The target is [ribosomal protein bS18]-alanine N-acetyltransferase from Bacillota.

Target sequence: MNNSDNILLCKATRDHIEEIFNINKLAFATPWSINSIEKEIIDNPHALYIIAVKENMVLGYGGLWIILDEGHITNIAIHPNYRRLGIASLVLSTLIEESKDRGINSITLEVRKSNLAAQNLYKKFGFIEEGCRKNYYSDNLEDAIIMWKHNI

Starting minibinder sequence: MNRTNWFIVVMKDGTVDVIKLEDIDKYKKSEFKRIIPVPDLPAELVNASDEEIKEYLRGKAEELQ

None of these binders has been made or assayed; all structures and outcomes are computed predictions.

The first round combines F32I+P37R. The binder's Phe32 rests on target Leu68, and its Pro37, in the third strand, makes a backbone hydrogen bond to target Tyr136. The variant seems, in prediction, to bind more strongly than the starting design. Ile32 only grazes Leu68, while Arg37 keeps the backbone bond, lies against target Trp65 and forms a salt bridge with target Glu110. This charge pair plausibly helps, although the changes are not tested separately. Both enter the template, the best design so far.

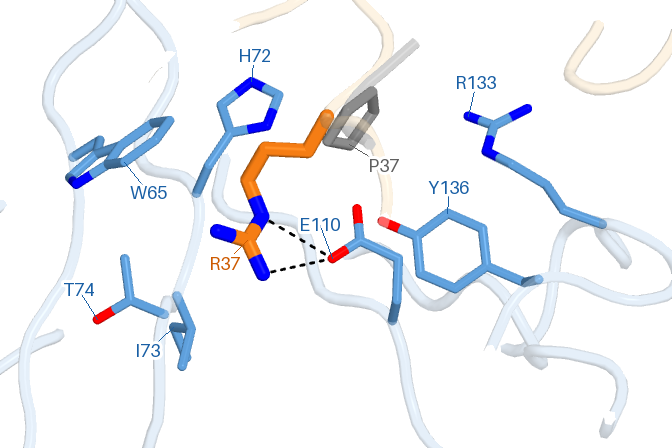
P37R, with the old side chain gray, the new one orange and target residues, including Trp65, Glu110 and Tyr136, blue. Here and below, any dashes link polar atoms that lie close in one sampled model; a bond that most other predictions lack is treated as absent in the text.

The second round, D25H+R37Y, replaces that arginine and the binder's Asp25, which brushes target His46 from the first helix. In terms of binding, the variant is predicted to be impaired. His25 finds no lasting partner, and Tyr37 retains the Trp65 and Tyr136 contacts without the salt bridge, whose loss may contribute. Neither change is kept.

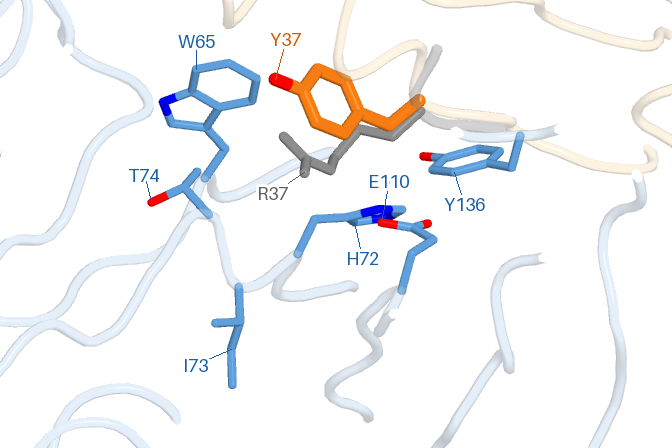
R37Y beside target Trp65, Glu110 and Tyr136.

R3K+P39M alters two binder loop residues: Arg3, which touches target Trp32 and Thr74, and Pro39, which touches target Tyr136. Predicted binding after these changes is weaker, and the template stands. Lys3 holds only Trp32, whereas Met39 adds target Tyr137 and a backbone bond to Tyr136. Losses at binder positions 3, 24 and 35 may outweigh these gains.

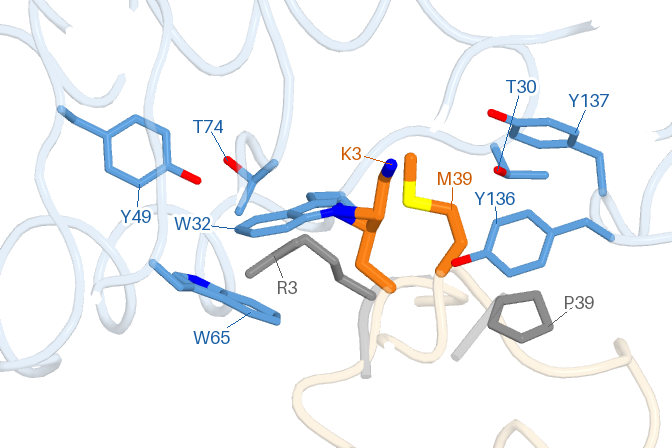
R3K+P39M with target Trp32, Thr74, Tyr136 and Tyr137.

In the fourth round, F7K replaces a phenylalanine in the binder's first strand that lies against target Ile67. Carrying F7K, the binder is expected to attach far less firmly. No reliable bound arrangement emerges, probably because a charge is costly to bury against a hydrophobic surface.

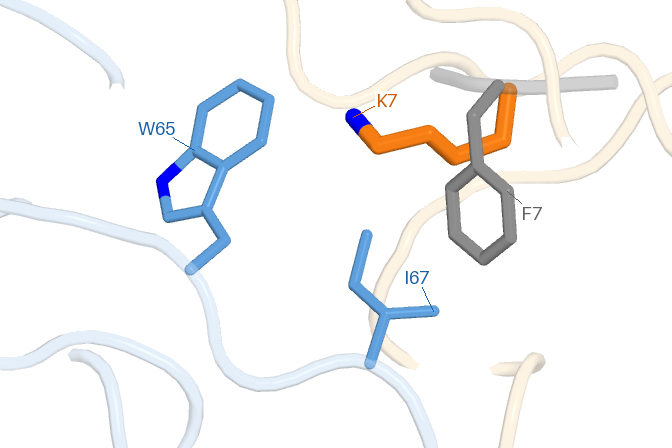
F7K near target Trp65 and Ile67.

P39Y returns to the binder's Pro39 and its contact with target Tyr136. Following this change, modelled binding is enhanced, and Tyr39 joins the template. It packs against both Tyr136 and Tyr137 of the target and forms a backbone hydrogen bond to the former. Unlike proline, tyrosine offers a broad aromatic face and a backbone NH, either of which could help.

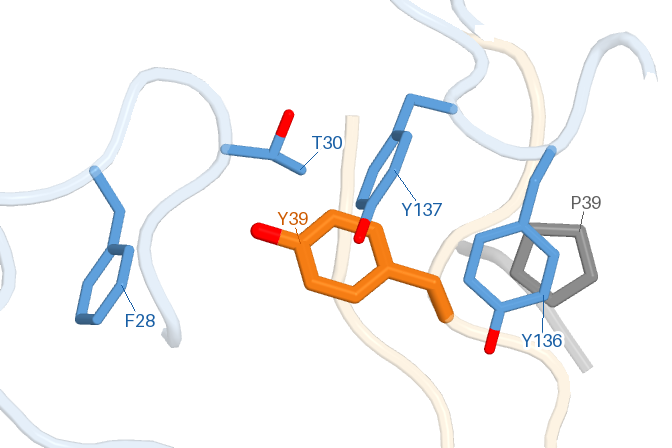
P39Y beside target Tyr136 and Tyr137.

The sixth round introduces R37T. The binder's Arg37 now touches target Trp65 and Thr74, pairs with Glu110 and bonds to Tyr136. The predictions suggest that the variant binds less strongly than the template. Thr37 keeps Trp65 and hydrogen-bonds to target His72, which apparently does not repay the lost links to Glu110 and Tyr136.

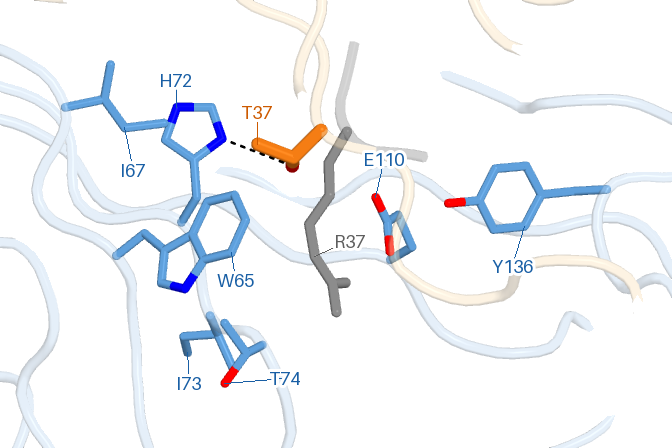
R37T among target Trp65, His72 and Glu110.

R37K exchanges the same salt-bridging arginine for another long, positive residue. As regards binding, the variant is predicted to be essentially unchanged. Lys37 preserves the links to target Trp65, Glu110 and Tyr136 and bonds to the backbone of target Ile73, suggesting that charge and reach matter more than arginine's particular head group. The template retains Arg37.

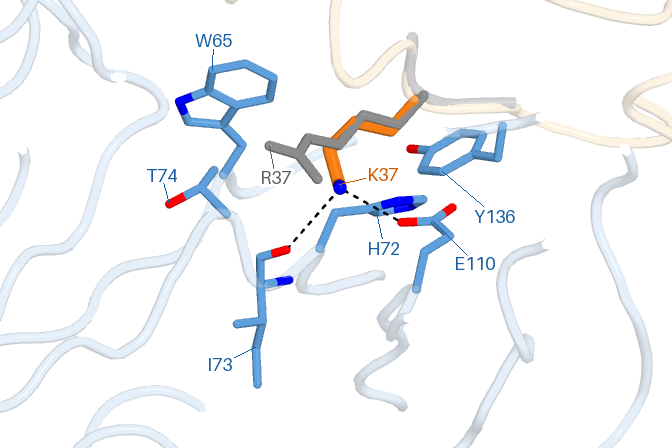
R37K among target Trp65, Ile73, Glu110 and Tyr136.

The eighth round, L21R, concerns a leucine in the binder's first helix that nestles against target His46, Trp65 and Ile67. Computed binding after L21R is weaker. Arg21 forms a salt bridge with target Glu40 and stays on Trp65, but leaves His46 and Ile67. The new charge pair seems to be worth less than the packing it displaces.

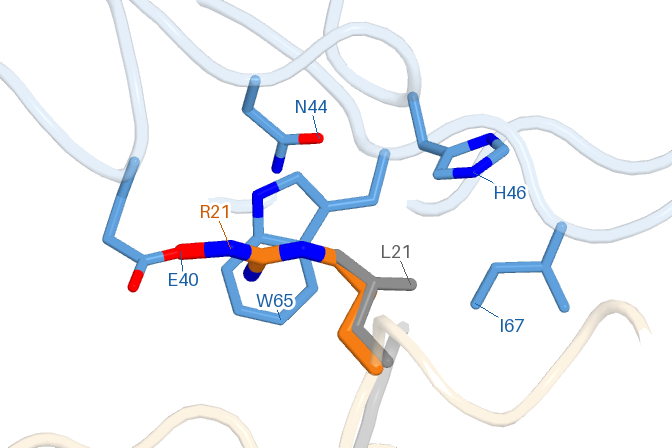
L21R with target Glu40, His46, Trp65 and Ile67.

F7L revisits the binder's Phe7, which in the current template touches target Trp65 and Ile67. With this change, the binder is predicted to attach far more firmly, and Leu7 is carried forward. Leucine has the same partners, while binder Ile24, Ile35 and Arg37 gain contacts with target Leu68, Ile67 and Ile73, respectively. A smaller side chain that remains hydrophobic may let the surrounding surfaces settle together.

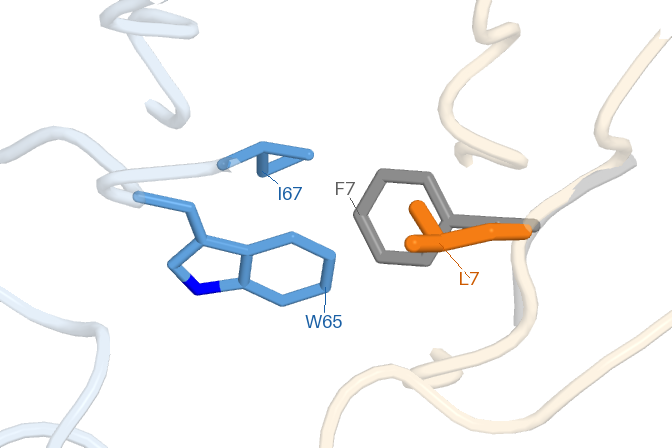
F7L beside target Trp65 and Ile67.

The tenth round combines I24Y+K60V. The binder's Ile24 sits against target His46, Ile67 and Leu68, and its Lys60, in the second helix, bonds to the backbone of target Asn135. Following these changes, predicted binding is greatly reduced. Tyr24 trades packing on Leu68 for a bond to its backbone, Val60 has no stable partner, and binder Lys29 loses its salt bridge to target Asp69. Crowding at position 24, the lost Lys60 bond or both could be responsible.

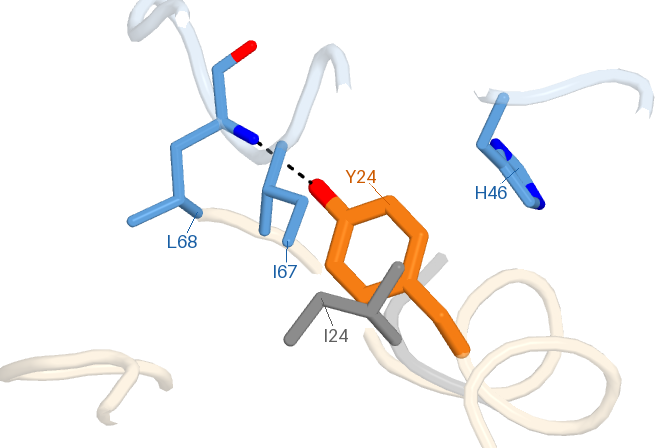
I24Y with target His46, Ile67 and Leu68.

I36Y+L41F changes the binder's Ile36, a strand residue lying on target Arg133, and its Leu41, a loop residue that skims target Ser138. In the model, this variant appears to bind far less strongly than the template. Tyr36 still meets Arg133, Phe41 makes no persistent contact, and the backbone bond of binder Arg37 moves from target Tyr136 to Arg133. The added bulk may shift the strand, though neither change can be singled out.

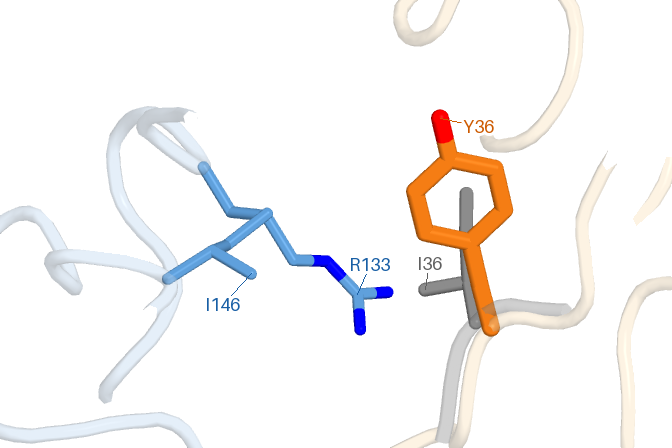
I36Y near target Arg133 and Ile146.

In the twelfth round, L21F places an aromatic ring where the binder's Leu21 meets target His46, Trp65 and Ile67. Binding-wise, the variant is predicted to be severely impaired. Phe21 touches the same residues, so the contacts do not explain the result; the rigid ring may simply fit less well.

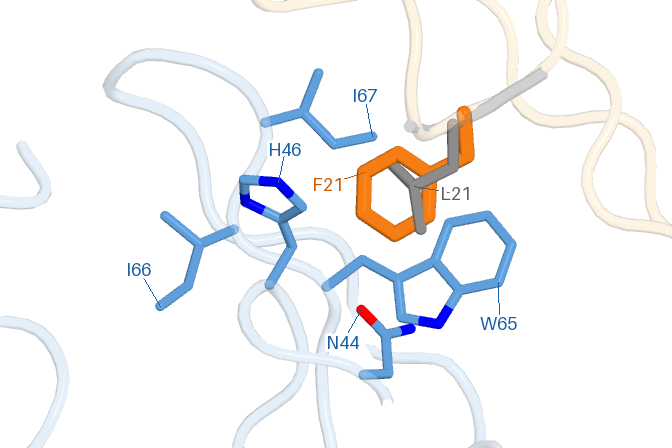
L21F among target His46, Trp65 and Ile67.

I35K+Y39A replaces the binder's Ile35, which contacts target Ile67 and His72 from the third strand, and its Tyr39, which covers target Tyr136 and Tyr137. Binding after this pair is expected to be much weaker. The binder can no longer be placed with confidence. Adding charge at one packing site and removing a ring from another could each be damaging.

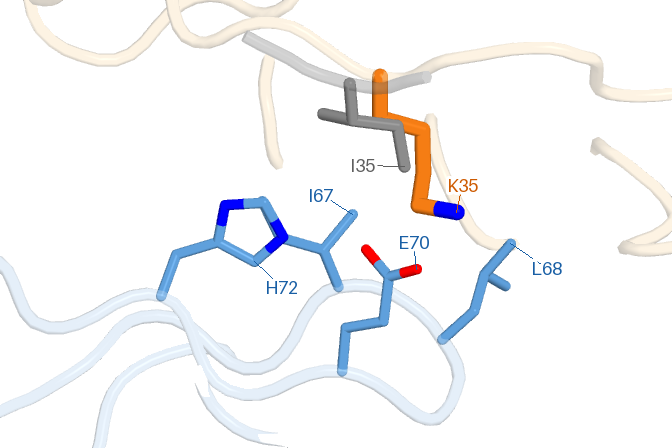
I35K near target Ile67 and His72.

The fourteenth round, Y39F+L64E, removes the hydroxyl from that same tyrosine and replaces the binder's Leu64, a second-helix residue that touches target Tyr136 and bonds through its backbone to target Arg133. Following these changes, computed binding is reduced. Phe39 keeps both target tyrosines, whereas Glu64 loses the leucine's interactions and merely lies against Arg133. This points tentatively to position 64, although no variant isolates it.

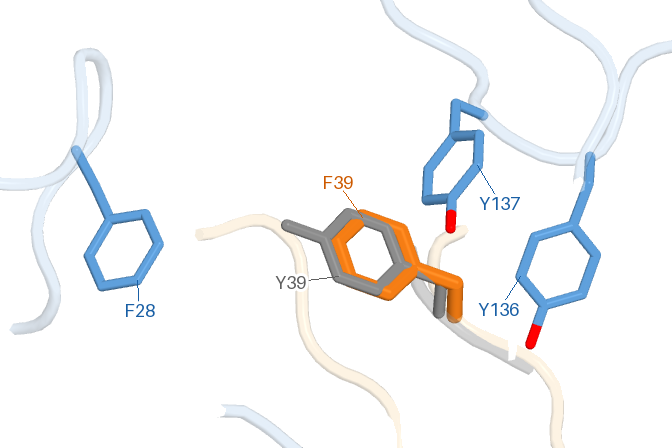
Y39F beside target Phe28, Tyr136 and Tyr137.

Y39E puts a carboxylate in place of the binder ring that spans target Tyr136 and Tyr137. Carrying Y39E, the binder is predicted to hold far less firmly. No convincing complex is obtained, presumably because glutamate provides little surface for aromatic packing and resists leaving water.

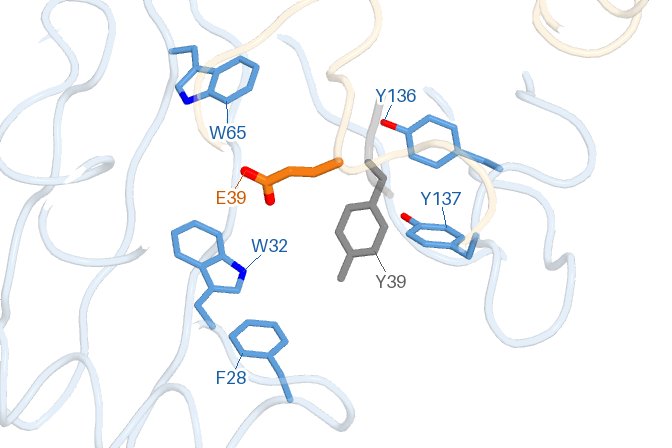
Y39E, laid onto the template's pose, near target Tyr136 and Tyr137.

In the sixteenth round, R37N shortens the binder's Arg37, now in contact with target Trp65, Ile73, Thr74, Glu110 and Tyr136. Following R37N, modelled binding is sharply reduced. Like threonine, asparagine bonds to target His72 and loses Glu110 and Tyr136. Binder Tyr39 also leaves both target tyrosines, suggesting that a long, positive residue at 37 helps to position the adjoining loop.

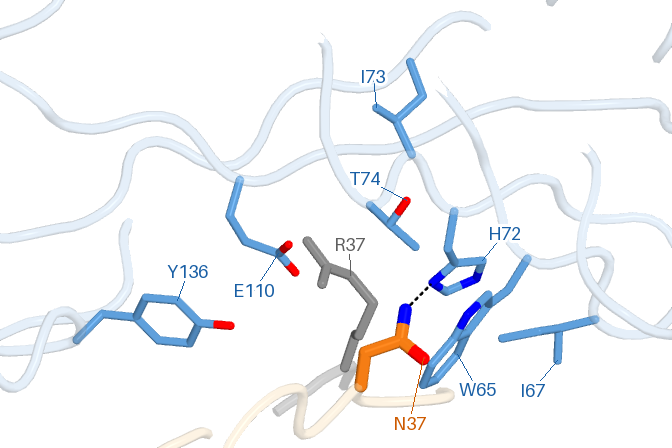
R37N among target Trp65, His72, Glu110 and Tyr136.

L21A trims the binder leucine that meets target His46, Trp65 and Ile67 to a methyl side chain. Judging by the prediction, the variant binds far less strongly than the template. Ala21 reaches only Trp65 and probably leaves a gap. Together with the arginine and phenylalanine variants, this implies a site selective for both size and hydrophobicity.

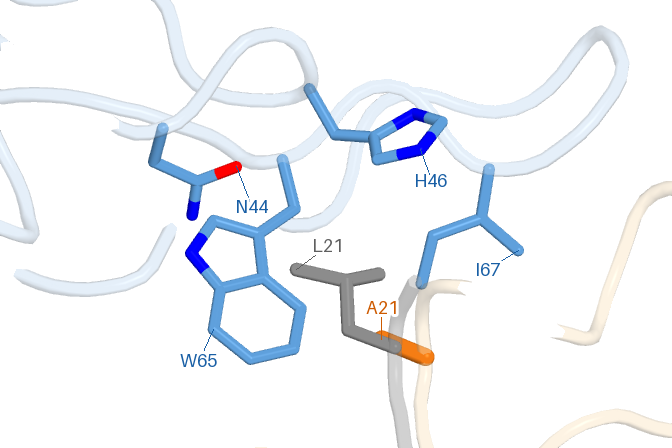
L21A with target His46, Trp65 and Ile67.

Y39P+A48S restores proline where the binder's Tyr39 lies on target Tyr136 and Tyr137, and alters its Ala48, a loop residue without a regular target contact. Predicted binding after these changes is weaker. Pro39 touches only Tyr136, binder Asp40 loses contacts with target Ser138, and Ser48 remains unengaged. The proline is the likelier cause, in agreement with the fifth round.

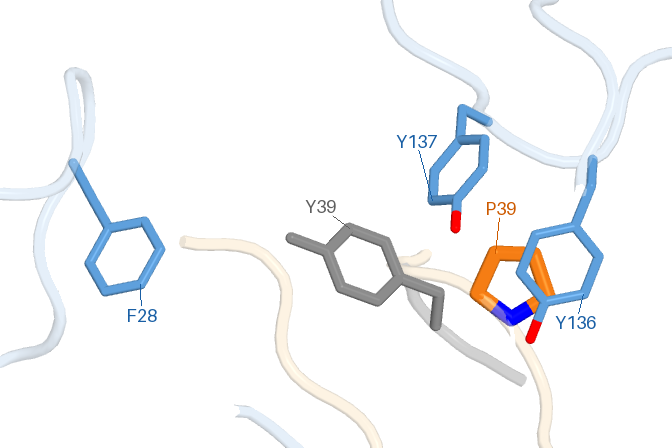
Y39P beside target Phe28, Tyr136 and Tyr137.

The best design of the series is the template from the ninth round, which carries F7L+F32I+P37R+P39Y. Its interface is modelled with confidence, and it is predicted to bind far more strongly than the starting design.

Final sequence: MNRTNWLIVVMKDGTVDVIKLEDIDKYKKSEIKRIIRVYDLPAELVNASDEEIKEYLRGKAEELQ

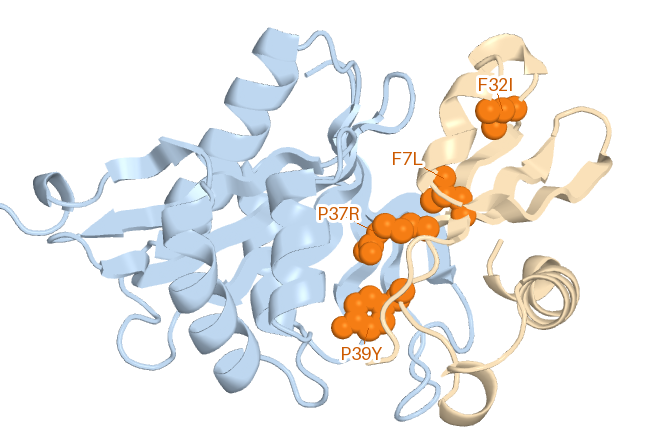
The whole final complex, with the target pale blue, the binder pale orange and the side chains of F7L+F32I+P37R+P39Y as orange spheres.

For this target, the predictions favor medium-sized aliphatic side chains at binder positions 7, 21, 24 and 35, covering the target surface around His46, Trp65, Ile67 and Leu68. Leucine is the best residue tried at 7 and 21, while support for isoleucine at 24 and 35 comes from paired changes. They also favor arginine or lysine at binder position 37 to reach target Glu110, and an aromatic ring at 39 against target Tyr136 and Tyr137. Around this core, binder Lys29 pairs with target Asp69 and Glu70, and binder Ile36, Asp40, Lys60, Glu63 and Leu64 line the target segment from Arg133 to Ser138. The predictions disfavor the charged residues tried at binder positions 7, 21 and 39, phenylalanine at 7 or 21, alanine at 21, proline at 39, and short neutral side chains at 37.